The target is CutA, a divalent-cation tolerance protein from Alteromonadales. The site combines strand and loop surfaces with the edges of helices, and offers aromatic side chains alongside many charged ones. The binder is an antibody Fv, made of heavy-chain and light-chain variable domains.

Target sequence, possibly one domain of the protein: MDTACYLVLTTFPDQDSAQDFAQQVVEKKLAACVNILPQLRSVYRWQDKIESSQEVQLQIKTNLRCINPLQCFLRKEHPYDCPEYIALPIEQGASDYLKWLNDSLQ

Starting binder: VH: EVQLVESGGGLVQPGGSLRLSCAASGFALYGYSIHWVRQAPGKGLEWVARIKGDGSTTNYADSVKGRFTISADTSKNTAYLQMNSLRAEDTAVYYCARLAFGSPHIFLEYWGQGTLVTVSS VL: DIQMTQSPSSLSASVGDRVTITCRASQDINYNLAWYQQKPGKAPKLLIYSADKLQSGVPSRFSGSGSGTDFTLTISSLQPEDFATYYCQQTKRIPWTFGQGTKVEIK

A model of the two together, with the target as the first chain:
């Protein structure tokens, strides 16, 4: 029985912290793969002003079984007090890729 | 309004212990990281310890590691710094400070007034 | 650990002067830098976060710039209330570290 797969989005303040986190979650089998996208421009409201900051995006391939352990580890390790953590279900994908994804996880 | 109020400072002999309190008001402590920063008389600022908002992680400066313990009690809306085996070089004003909440912010937004710890014979 | 070096350690200036304080990190900290002002007997006050963003309630004569390893705090026209000690702080990596401070005195 295949476990539902998820794409998790989060952001980090710099490349080094993003890479360190990505390596750890793959090592712990909380993610099958992490894509690290540099030079993200975030635009948001802060203290009644619109701000813009440079960040690094992580796209984390994981599954339903790992979503909560992954979030717990992110809360422990993340430099922000309220980091982005958005989990999107993967509705469709190549069956051999999704099998590999699940086989890579706890 | 957000406020942090330190207490528990005082005069203590080398080798003694003190517990500092950082009472939070105007916000619920859970979810917010609390840092302790100290300043020796006439000197600059030195980061001492941090507790993550959910209590999941604590970190310490090498100069205090093994001697100081940071903790939080969300039911009392208060963070603590337990200081053991105190040395003369621990003499300082101790500030608690709250990390800004939200992405992508990493800075100490609110500071308390500080409490003085004097370690001398 | 990341070392933060401020320059100068102290300076004397007159009201209306343009004041520049520099801060150098021993390694790349991207934009993870804050500037604080501290007056005698008071807690530090946040001026600038994320290297160049002005904290709410801080006068626009204060500005920050830089990224990577070299950072600057500028006071465009010094006012009487600006005589204080200024600290930079890196927030990239625990343990967080501060510069040694820059004391700005009246000439």
């Amino acid at each position: 029985m295949d476990t539902a797969c998820y794409l998790v989005l989060t952001t980090f303040p710099d490349q080094d912290s993003a890479q360190d986190f990505a390596q750890q979650v793959v090592e712990k089998k909380l993610a099958a793969c992490v894509n690290i996208l540099p030079q993200l421009r975030s635009v948001y409201r802060w203290q009644d002003k619109i701000e813009s900051s440079q960040e690094v995006q992580l796209q984390i391939k994981t599954n339903l079984r790992c979503i909560n352990p992954l979030q717990c580890f992110l809360r422990k390790e993340h430099p922000y007090d309220c980091p982005e953590y958005i989990a999107l279900p993967i509705e469709q994908g190549a069956s051999d890729y999704l099998k590999w994804l699940n086989d890579s996880l706890q | 309004e957000v406020q942090l109020v330190e207490s528990g400072g005082g005069l203590v002999q080398p080798g003694g212990s003190l517990r500092l309190s950082c009472a939070a008001s105007g916000f619920a402590l859970y979810g917010y990281s609390i840092h302790w920063v100290r300043q020796a008389p006439g000197k600059g600022l030195e980061w001492v310890a941090r507790i993550k908002g959910d209590g999941s992680t604590t970190n310490y400066a090498d100069s205090v590691k093994g001697r100081f313990t940071i903790s939080a009690d969300t039911s009392k809306n208060t963070a603590y710094l337990q200081m053991n085996s105190l040395r003369a070089e621990d003499t300082a004003v101790y500030y608690c400070a709250r990390l800004a909440f939200g992405s992508p912010h990493i800075f100490l937004e609110y500071w308390g007034q500080g409490t003085l710890v004097t370690v001398s014979s | 650990d990341i070392q933060m070096t401020q320059s100068p350690s102290s300076l004397s200036a007159s009201v209306g002067d343009r004041v520049t304080i520099t801060c150098r990190a021993s390694q790349d900290i991207n934009y993870n830098l804050a500037w604080y002002q501290q007056k005698p007997g008071k807690a530090p006050k946040l001026l600038i976060y994320s290297a160049d963003k002005l904290q709410s309630g801080v006068p626009s004569r204060f500005s920050g710039s830089g990224s990577g390893t070299d950072f600057t705090l500028t006071i465009s026209s010094l006012q009487p209330e600006d005589f204080a000690t200024y600290y930079c702080q890196q927030t990239k990596r625990i343990p967080w570290t501060f510069g040694q401070g820059t004391k700005v005195e009246i000439k």

All structures and binding effects described here come from computation rather than experiment. Numbering runs sequentially along each chain and follows no antibody scheme. Each mutant is compared with the parent sequence, the best design up to that point.

## Mutant 1: heavy-chain 102 and 106

In terms of predicted binding, alanine in place of heavy-chain Gly102, with tyrosine in place of heavy-chain Ile106, is a step backward. Ile106 nestles against target Pro13, Pro79 and Tyr80, whereas tyrosine loses Pro13. Heavy-chain Ser103 also loses its hydrogen bond to the backbone of target Cys82. Either larger side chain could be unsettling CDR-H3, and neither is kept.

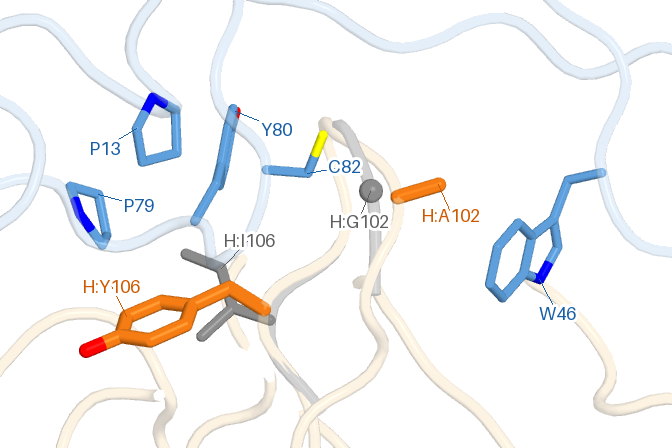
Heavy-chain Ala102 and Tyr106 near target Pro13, Trp46, Pro79, Tyr80 and Cys82, with old side chains gray, new ones orange and target residues blue. Throughout, dashed lines are the polar contacts of just the one model drawn; only those that persist from model to model count as bonds in the text.

## Mutant 2: heavy-chain 99 and light-chain 30

With glutamine in place of heavy-chain Leu99 and serine in place of light-chain Asn30, modelled binding appears diminished. Glutamine trades leucine's packing against target Asp81 for a hydrogen bond to the Pro79 backbone. The shorter serine drops asparagine's bond to the backbone of target Pro13, and heavy-chain His105 slips off target Tyr44. The new polar contacts apparently fail to cover these losses, so the parent stands.

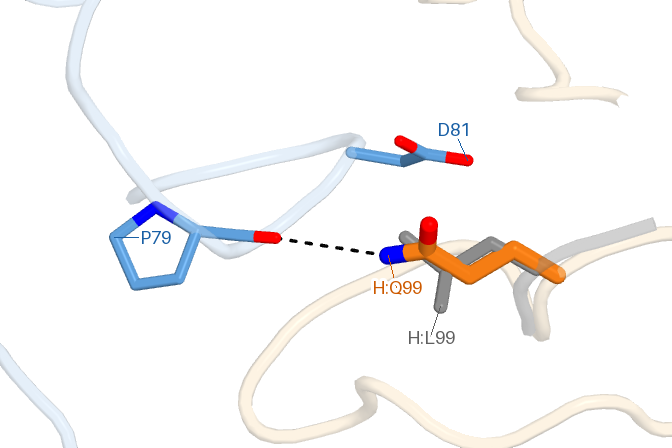
Glutamine in place of heavy-chain Leu99, beside target Pro79 and Asp81.

## Mutant 3: heavy-chain 33 and 101

Introducing tyrosine in place of heavy-chain Ser33 and arginine in place of heavy-chain Phe101 sharply lowers predicted affinity. In the parent, Ser33 hydrogen-bonds to target Asp81 through both backbone and side chain, while Phe101 rests against Asp81 and Cys82. The mutant cannot be placed reliably on the target, so crowding around Asp81 is only a guess. The pair is discarded.

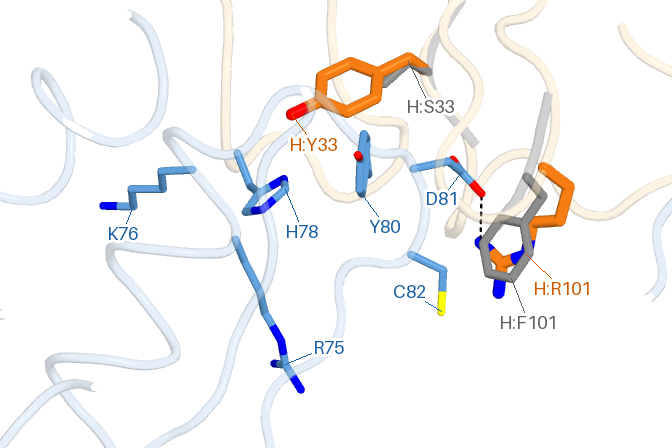
Heavy-chain Tyr33 and Arg101, with target Arg75, His78, Tyr80, Asp81 and Cys82.

## Mutant 4: heavy-chain 52 and light-chain 31

The mutant with tyrosine in place of heavy-chain Lys52 and aspartate in place of light-chain Tyr31 is expected to bind more weakly than the parent. Lys52 donates a hydrogen bond to the backbone of target His78; tyrosine instead leans on Arg75. Aspartate gives up the Tyr31 ring's packing against target Gln54 and finds no lasting partner. Either loss could matter, and the parent stays.

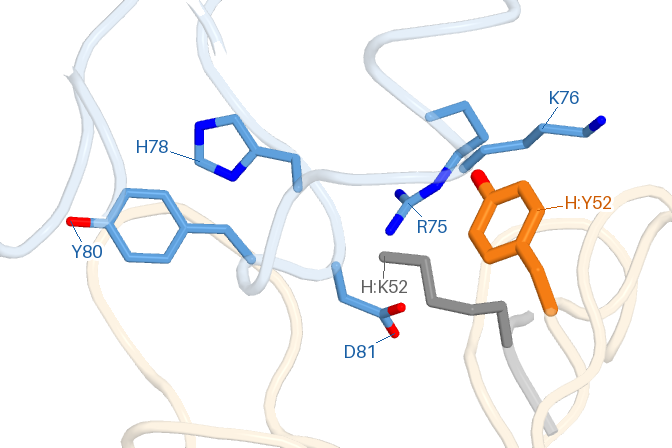
Tyrosine in place of heavy-chain Lys52, near target Arg75, Lys76 and His78.

## Mutant 5: light-chain 53 and 56

Aspartate in place of light-chain Lys53, with proline in place of light-chain Ser56, is a setback for computed binding. Lys53 lies along target Glu51 and hydrogen-bonds to the Ser52 backbone. Aspartate loses both interactions and brings negative charge close to Glu51. That repulsion plausibly outweighs proline's new packing against target Gln47, and neither replacement is retained.

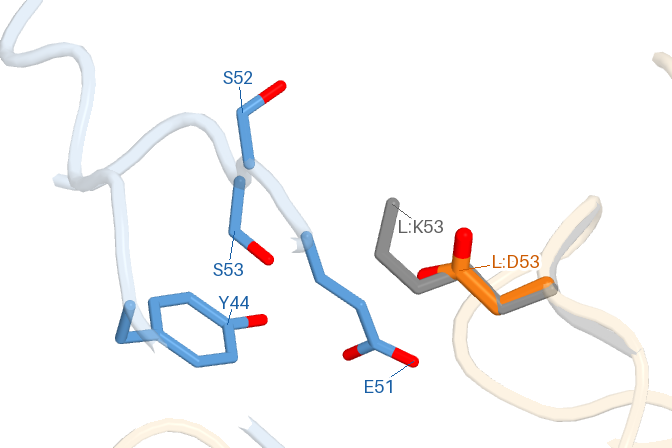
Aspartate in place of light-chain Lys53, near target Glu51, Ser52 and Ser53.

## Mutant 6: heavy-chain 52 and 105

With threonine in place of heavy-chain Lys52 and phenylalanine in place of heavy-chain His105, predicted binding appears greatly diminished. His105 sits against target Tyr44 and Trp46 while hydrogen-bonding to Glu51. Phenylalanine offers a ring but cannot make that bond, and threonine probably lacks lysine's reach toward the target backbone. No trustworthy complex emerges to test either idea, and both replacements are dropped.

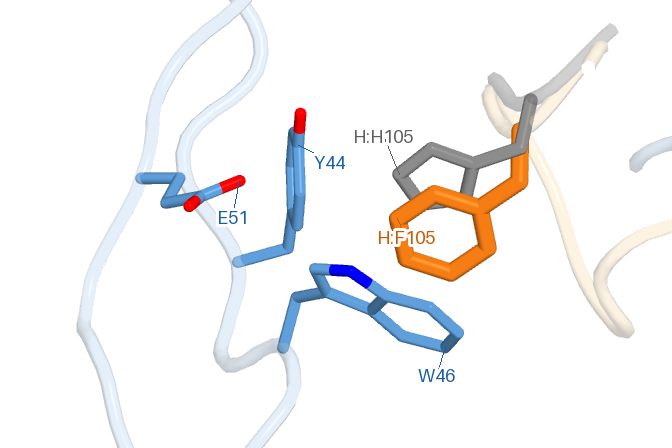
Phenylalanine in place of heavy-chain His105, with target Tyr44, Trp46 and Glu51.

## Mutant 7: heavy-chain 109 and light-chain 56

Introducing leucine in place of heavy-chain Glu109 and threonine in place of light-chain Ser56 leaves predicted affinity about level. Leucine cannot preserve glutamate's hydrogen bond to target Gln47, but threonine forms one where serine only grazed that residue. Gln47 may simply have changed partners. Without a gain, the parent remains.

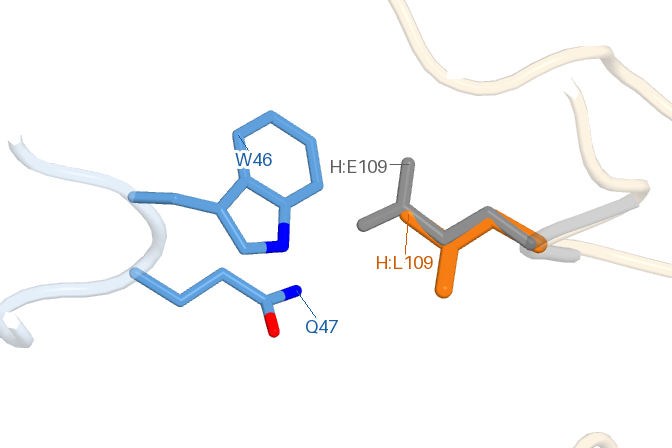
Leucine in place of heavy-chain Glu109, beside target Trp46 and Gln47.

## Mutant 8: heavy-chain 33 and 56

The mutant with asparagine in place of heavy-chain Ser33 and aspartate in place of heavy-chain Ser56 is expected to bind far more weakly. Although polar, asparagine loses serine's hydrogen bonds to target Asp81, suggesting that geometry matters here. Aspartate loses contact with target Lys76 despite their opposite charges. Heavy-chain Thr57 and Ser103 also release the target backbone, and the pair is rejected.

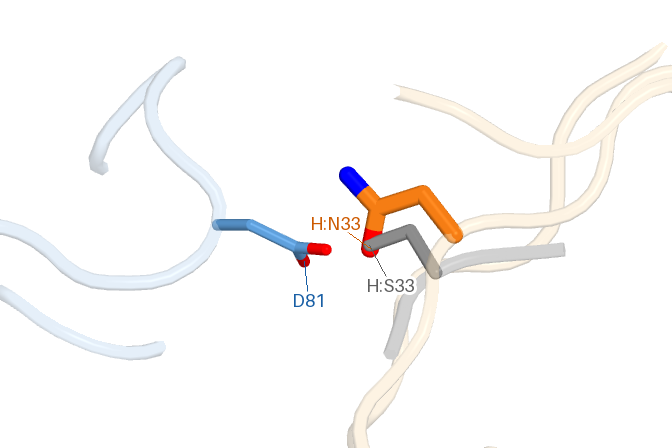
Asparagine in place of heavy-chain Ser33, beside target Asp81.

## Mutant 9: heavy-chain 109 and light-chain 53

For modelled binding, asparagine in place of heavy-chain Glu109, with valine in place of light-chain Lys53, is a step down. Asparagine loses the bond to target Gln47, this time without a substitute. Valine scarcely reaches target Glu51 and loses the Ser52 backbone bond. Together with mutant 5, this suggests that lysine's length and positive charge suit the spot. The parent is unchanged.

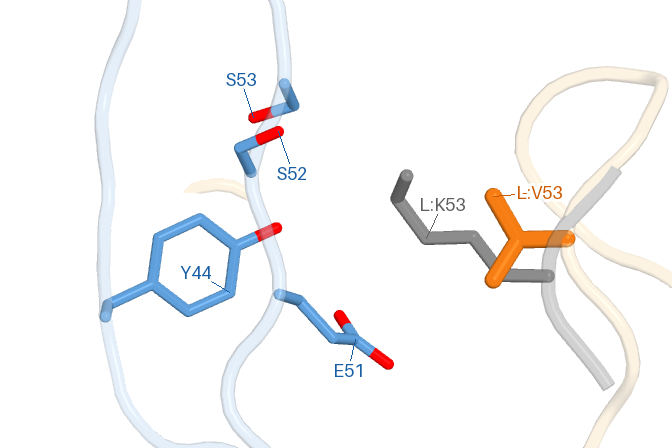
Valine in place of light-chain Lys53, near target Glu51 and Ser52.

## Mutant 10: heavy-chain 33 and 107

With lysine in place of heavy-chain Ser33 and serine in place of heavy-chain Phe107, computed binding appears severely reduced. Lysine complements the charge of target Asp81 but may be too long for serine's space. The other replacement removes a ring that rests against target Trp46. The mutant's position on the target is too uncertain to assign blame, and it is set aside.

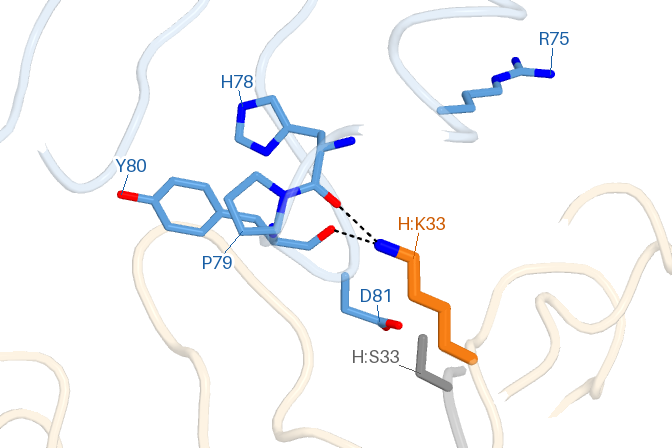
Lysine in place of heavy-chain Ser33, with target His78, Pro79, Tyr80 and Asp81.

## Mutant 11: heavy-chain 103 and 106

Introducing phenylalanine in place of both heavy-chain Ser103 and Ile106 greatly lowers predicted affinity. Phe103 spreads over target Tyr44, Glu55 and Tyr80 but forfeits serine's bond to the Cys82 backbone. Phe106 loses target Pro79, so neither ring tried at this position reproduces isoleucine's fit. Added bulk seems a poor exchange for these contacts, and neither replacement is kept.

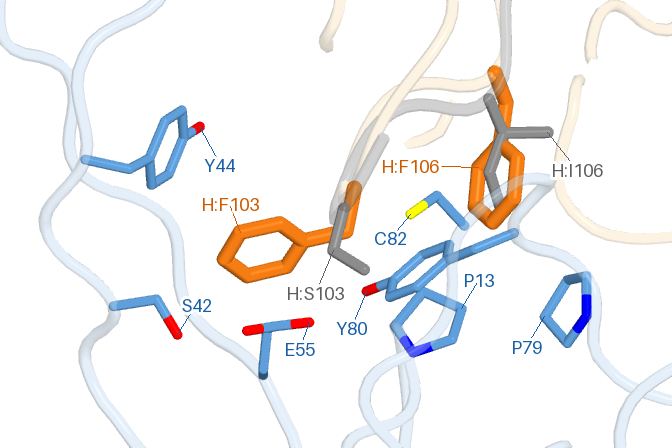
Heavy-chain Phe103 and Phe106, among target Pro13, Tyr44, Glu55, Pro79, Tyr80 and Cys82.

## Mutant 12: heavy-chain 104 and light-chain 56

The mutant with leucine in place of heavy-chain Pro104 and arginine in place of light-chain Ser56 is expected to bind on par with the parent. Leucine keeps proline's contacts with target Tyr44 and Glu55 but loses Tyr80. Arginine settles against target Gln47, and heavy-chain Gly102 gains a backbone bond to target Cys82. Proline thus seems dispensable, though the parent stays.

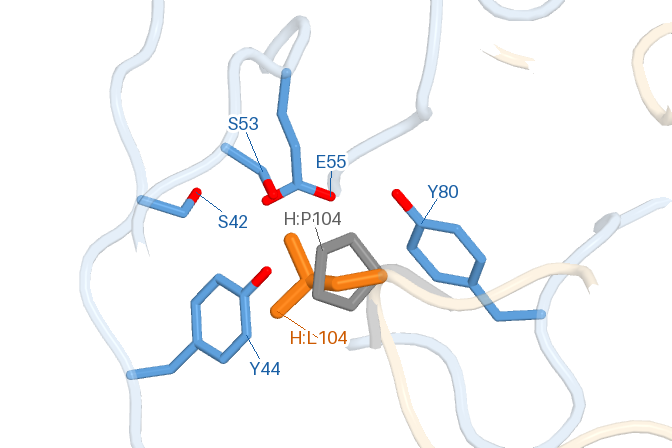
Leucine in place of heavy-chain Pro104, near target Tyr44, Glu55 and Tyr80.

## Mutant 13: heavy-chain 33 and light-chain 92

Aspartate in place of heavy-chain Ser33, with arginine in place of light-chain Lys92, is a loss in predicted binding. Arginine keeps lysine's salt bridge to target Asp16 and adds one to Asp14. Asp33 retains the backbone bond to target Asp81, but replaces a hydrogen-bonding hydroxyl with a like charge. Repulsion there may mask any benefit from arginine, and both are discarded.

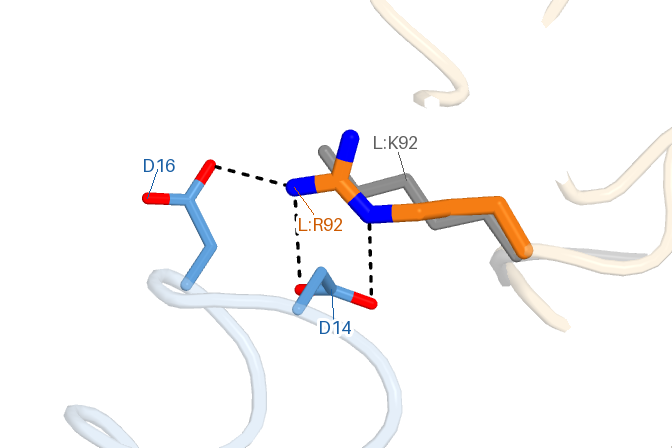
Arginine in place of light-chain Lys92, beside target Asp14 and Asp16.

## Mutant 14: heavy-chain 101 and 104

With glycine in place of heavy-chain Phe101 and histidine in place of heavy-chain Pro104, modelled binding appears enhanced. Histidine keeps contact with target Tyr44 and Glu55 and adds a hydrogen bond to Glu55, which neither proline nor leucine makes. Glycine surrenders phenylalanine's packing, but neighbouring Gly102 now bonds backbone to backbone with target Asp81 and Cys82.

A more flexible loop may settle closer to the target, offsetting packing lost elsewhere, although the two contributions cannot be separated. This mutant becomes the parent sequence.

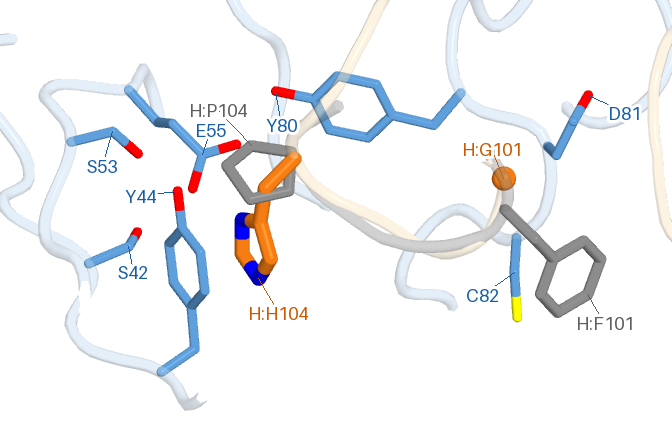
Heavy-chain Gly101 and His104, near target Tyr44, Glu55, Tyr80, Asp81 and Cys82.

## Mutant 15: light-chain 30 and 32

Introducing serine in place of light-chain Asn30 and leucine in place of light-chain Asn32 raises predicted affinity over the new parent. Leucine exchanges a hydrogen bond to target Asp14 for packing against Pro13 and Asp14, and proline's nonpolar ring is a natural partner for it. Serine largely withdraws from Asp14, while light-chain Tyr31 gains bonds to the backbone of target Pro13 and Gln54.

Ser30 also appeared in the unsuccessful mutant 2, so leucine may be the main contributor, but the surrounding sequence differs. Both replacements are carried forward.

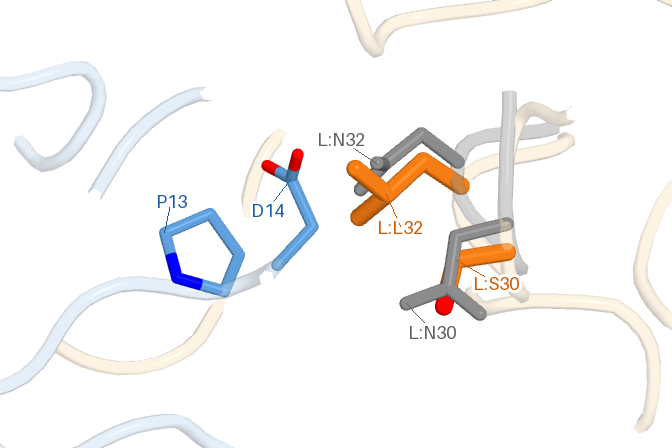
Light-chain Ser30 and Leu32, beside target Pro13 and Asp14.

## The resulting design

The best design combines heavy-chain Gly101 and His104 with light-chain Ser30 and Leu32. It is predicted to bind far better than the starting antibody, with a confidently modelled interface.

Final binder: VH: EVQLVESGGGLVQPGGSLRLSCAASGFALYGYSIHWVRQAPGKGLEWVARIKGDGSTTNYADSVKGRFTISADTSKNTAYLQMNSLRAEDTAVYYCARLAGGSHHIFLEYWGQGTLVTVSS VL: DIQMTQSPSSLSASVGDRVTITCRASQDISYLLAWYQQKPGKAPKLLIYSADKLQSGVPSRFSGSGSGTDFTLTISSLQPEDFATYYCQQTKRIPWTFGQGTKVEIK

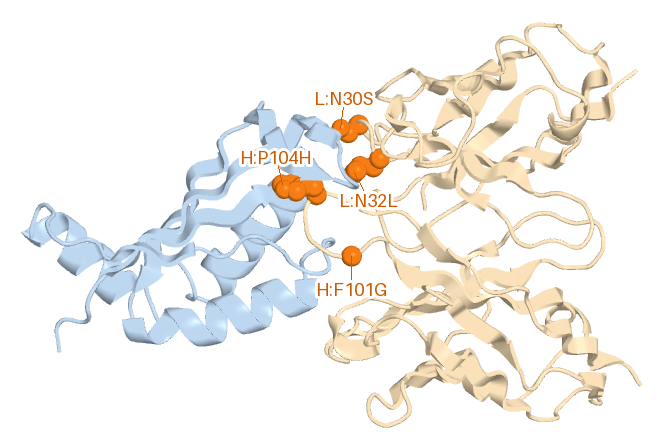
The final complex, with the target pale blue, the binder pale orange and side chains that differ from the start as orange spheres.

## What the target wants

The predictions favor close hydrogen bonding along the target's stretch from Arg75 to Cys82. Small heavy-chain residues, Ser33, Gly102 and Ser103, engage Asp81 and Cys82, with glycine accepted at 101. Heavy-chain Lys52 reaches the target backbone, and branched Ile106 fits among target Pro13, Pro79 and Tyr80.

Around target Tyr44 and Trp46, they favor rings: heavy-chain Phe107 for packing, and heavy-chain His104, His105 and light-chain Tyr49 for packing combined with hydrogen bonds to Glu55 or Glu51. The light chain does best with nonpolar Leu32 at target Pro13, Tyr31 at Gln54, and positive side chains at 53 and 92 facing Glu51 and Asp16.

Because replacements came in pairs, individual preferences remain inferences. With that caution, the predictions argue against enlarging heavy-chain Ser33, putting aromatic rings at heavy-chain 103 or 106, giving up either lysine at heavy-chain 52 or light-chain 53, and placing negative charge beside target Glu51 or Asp81.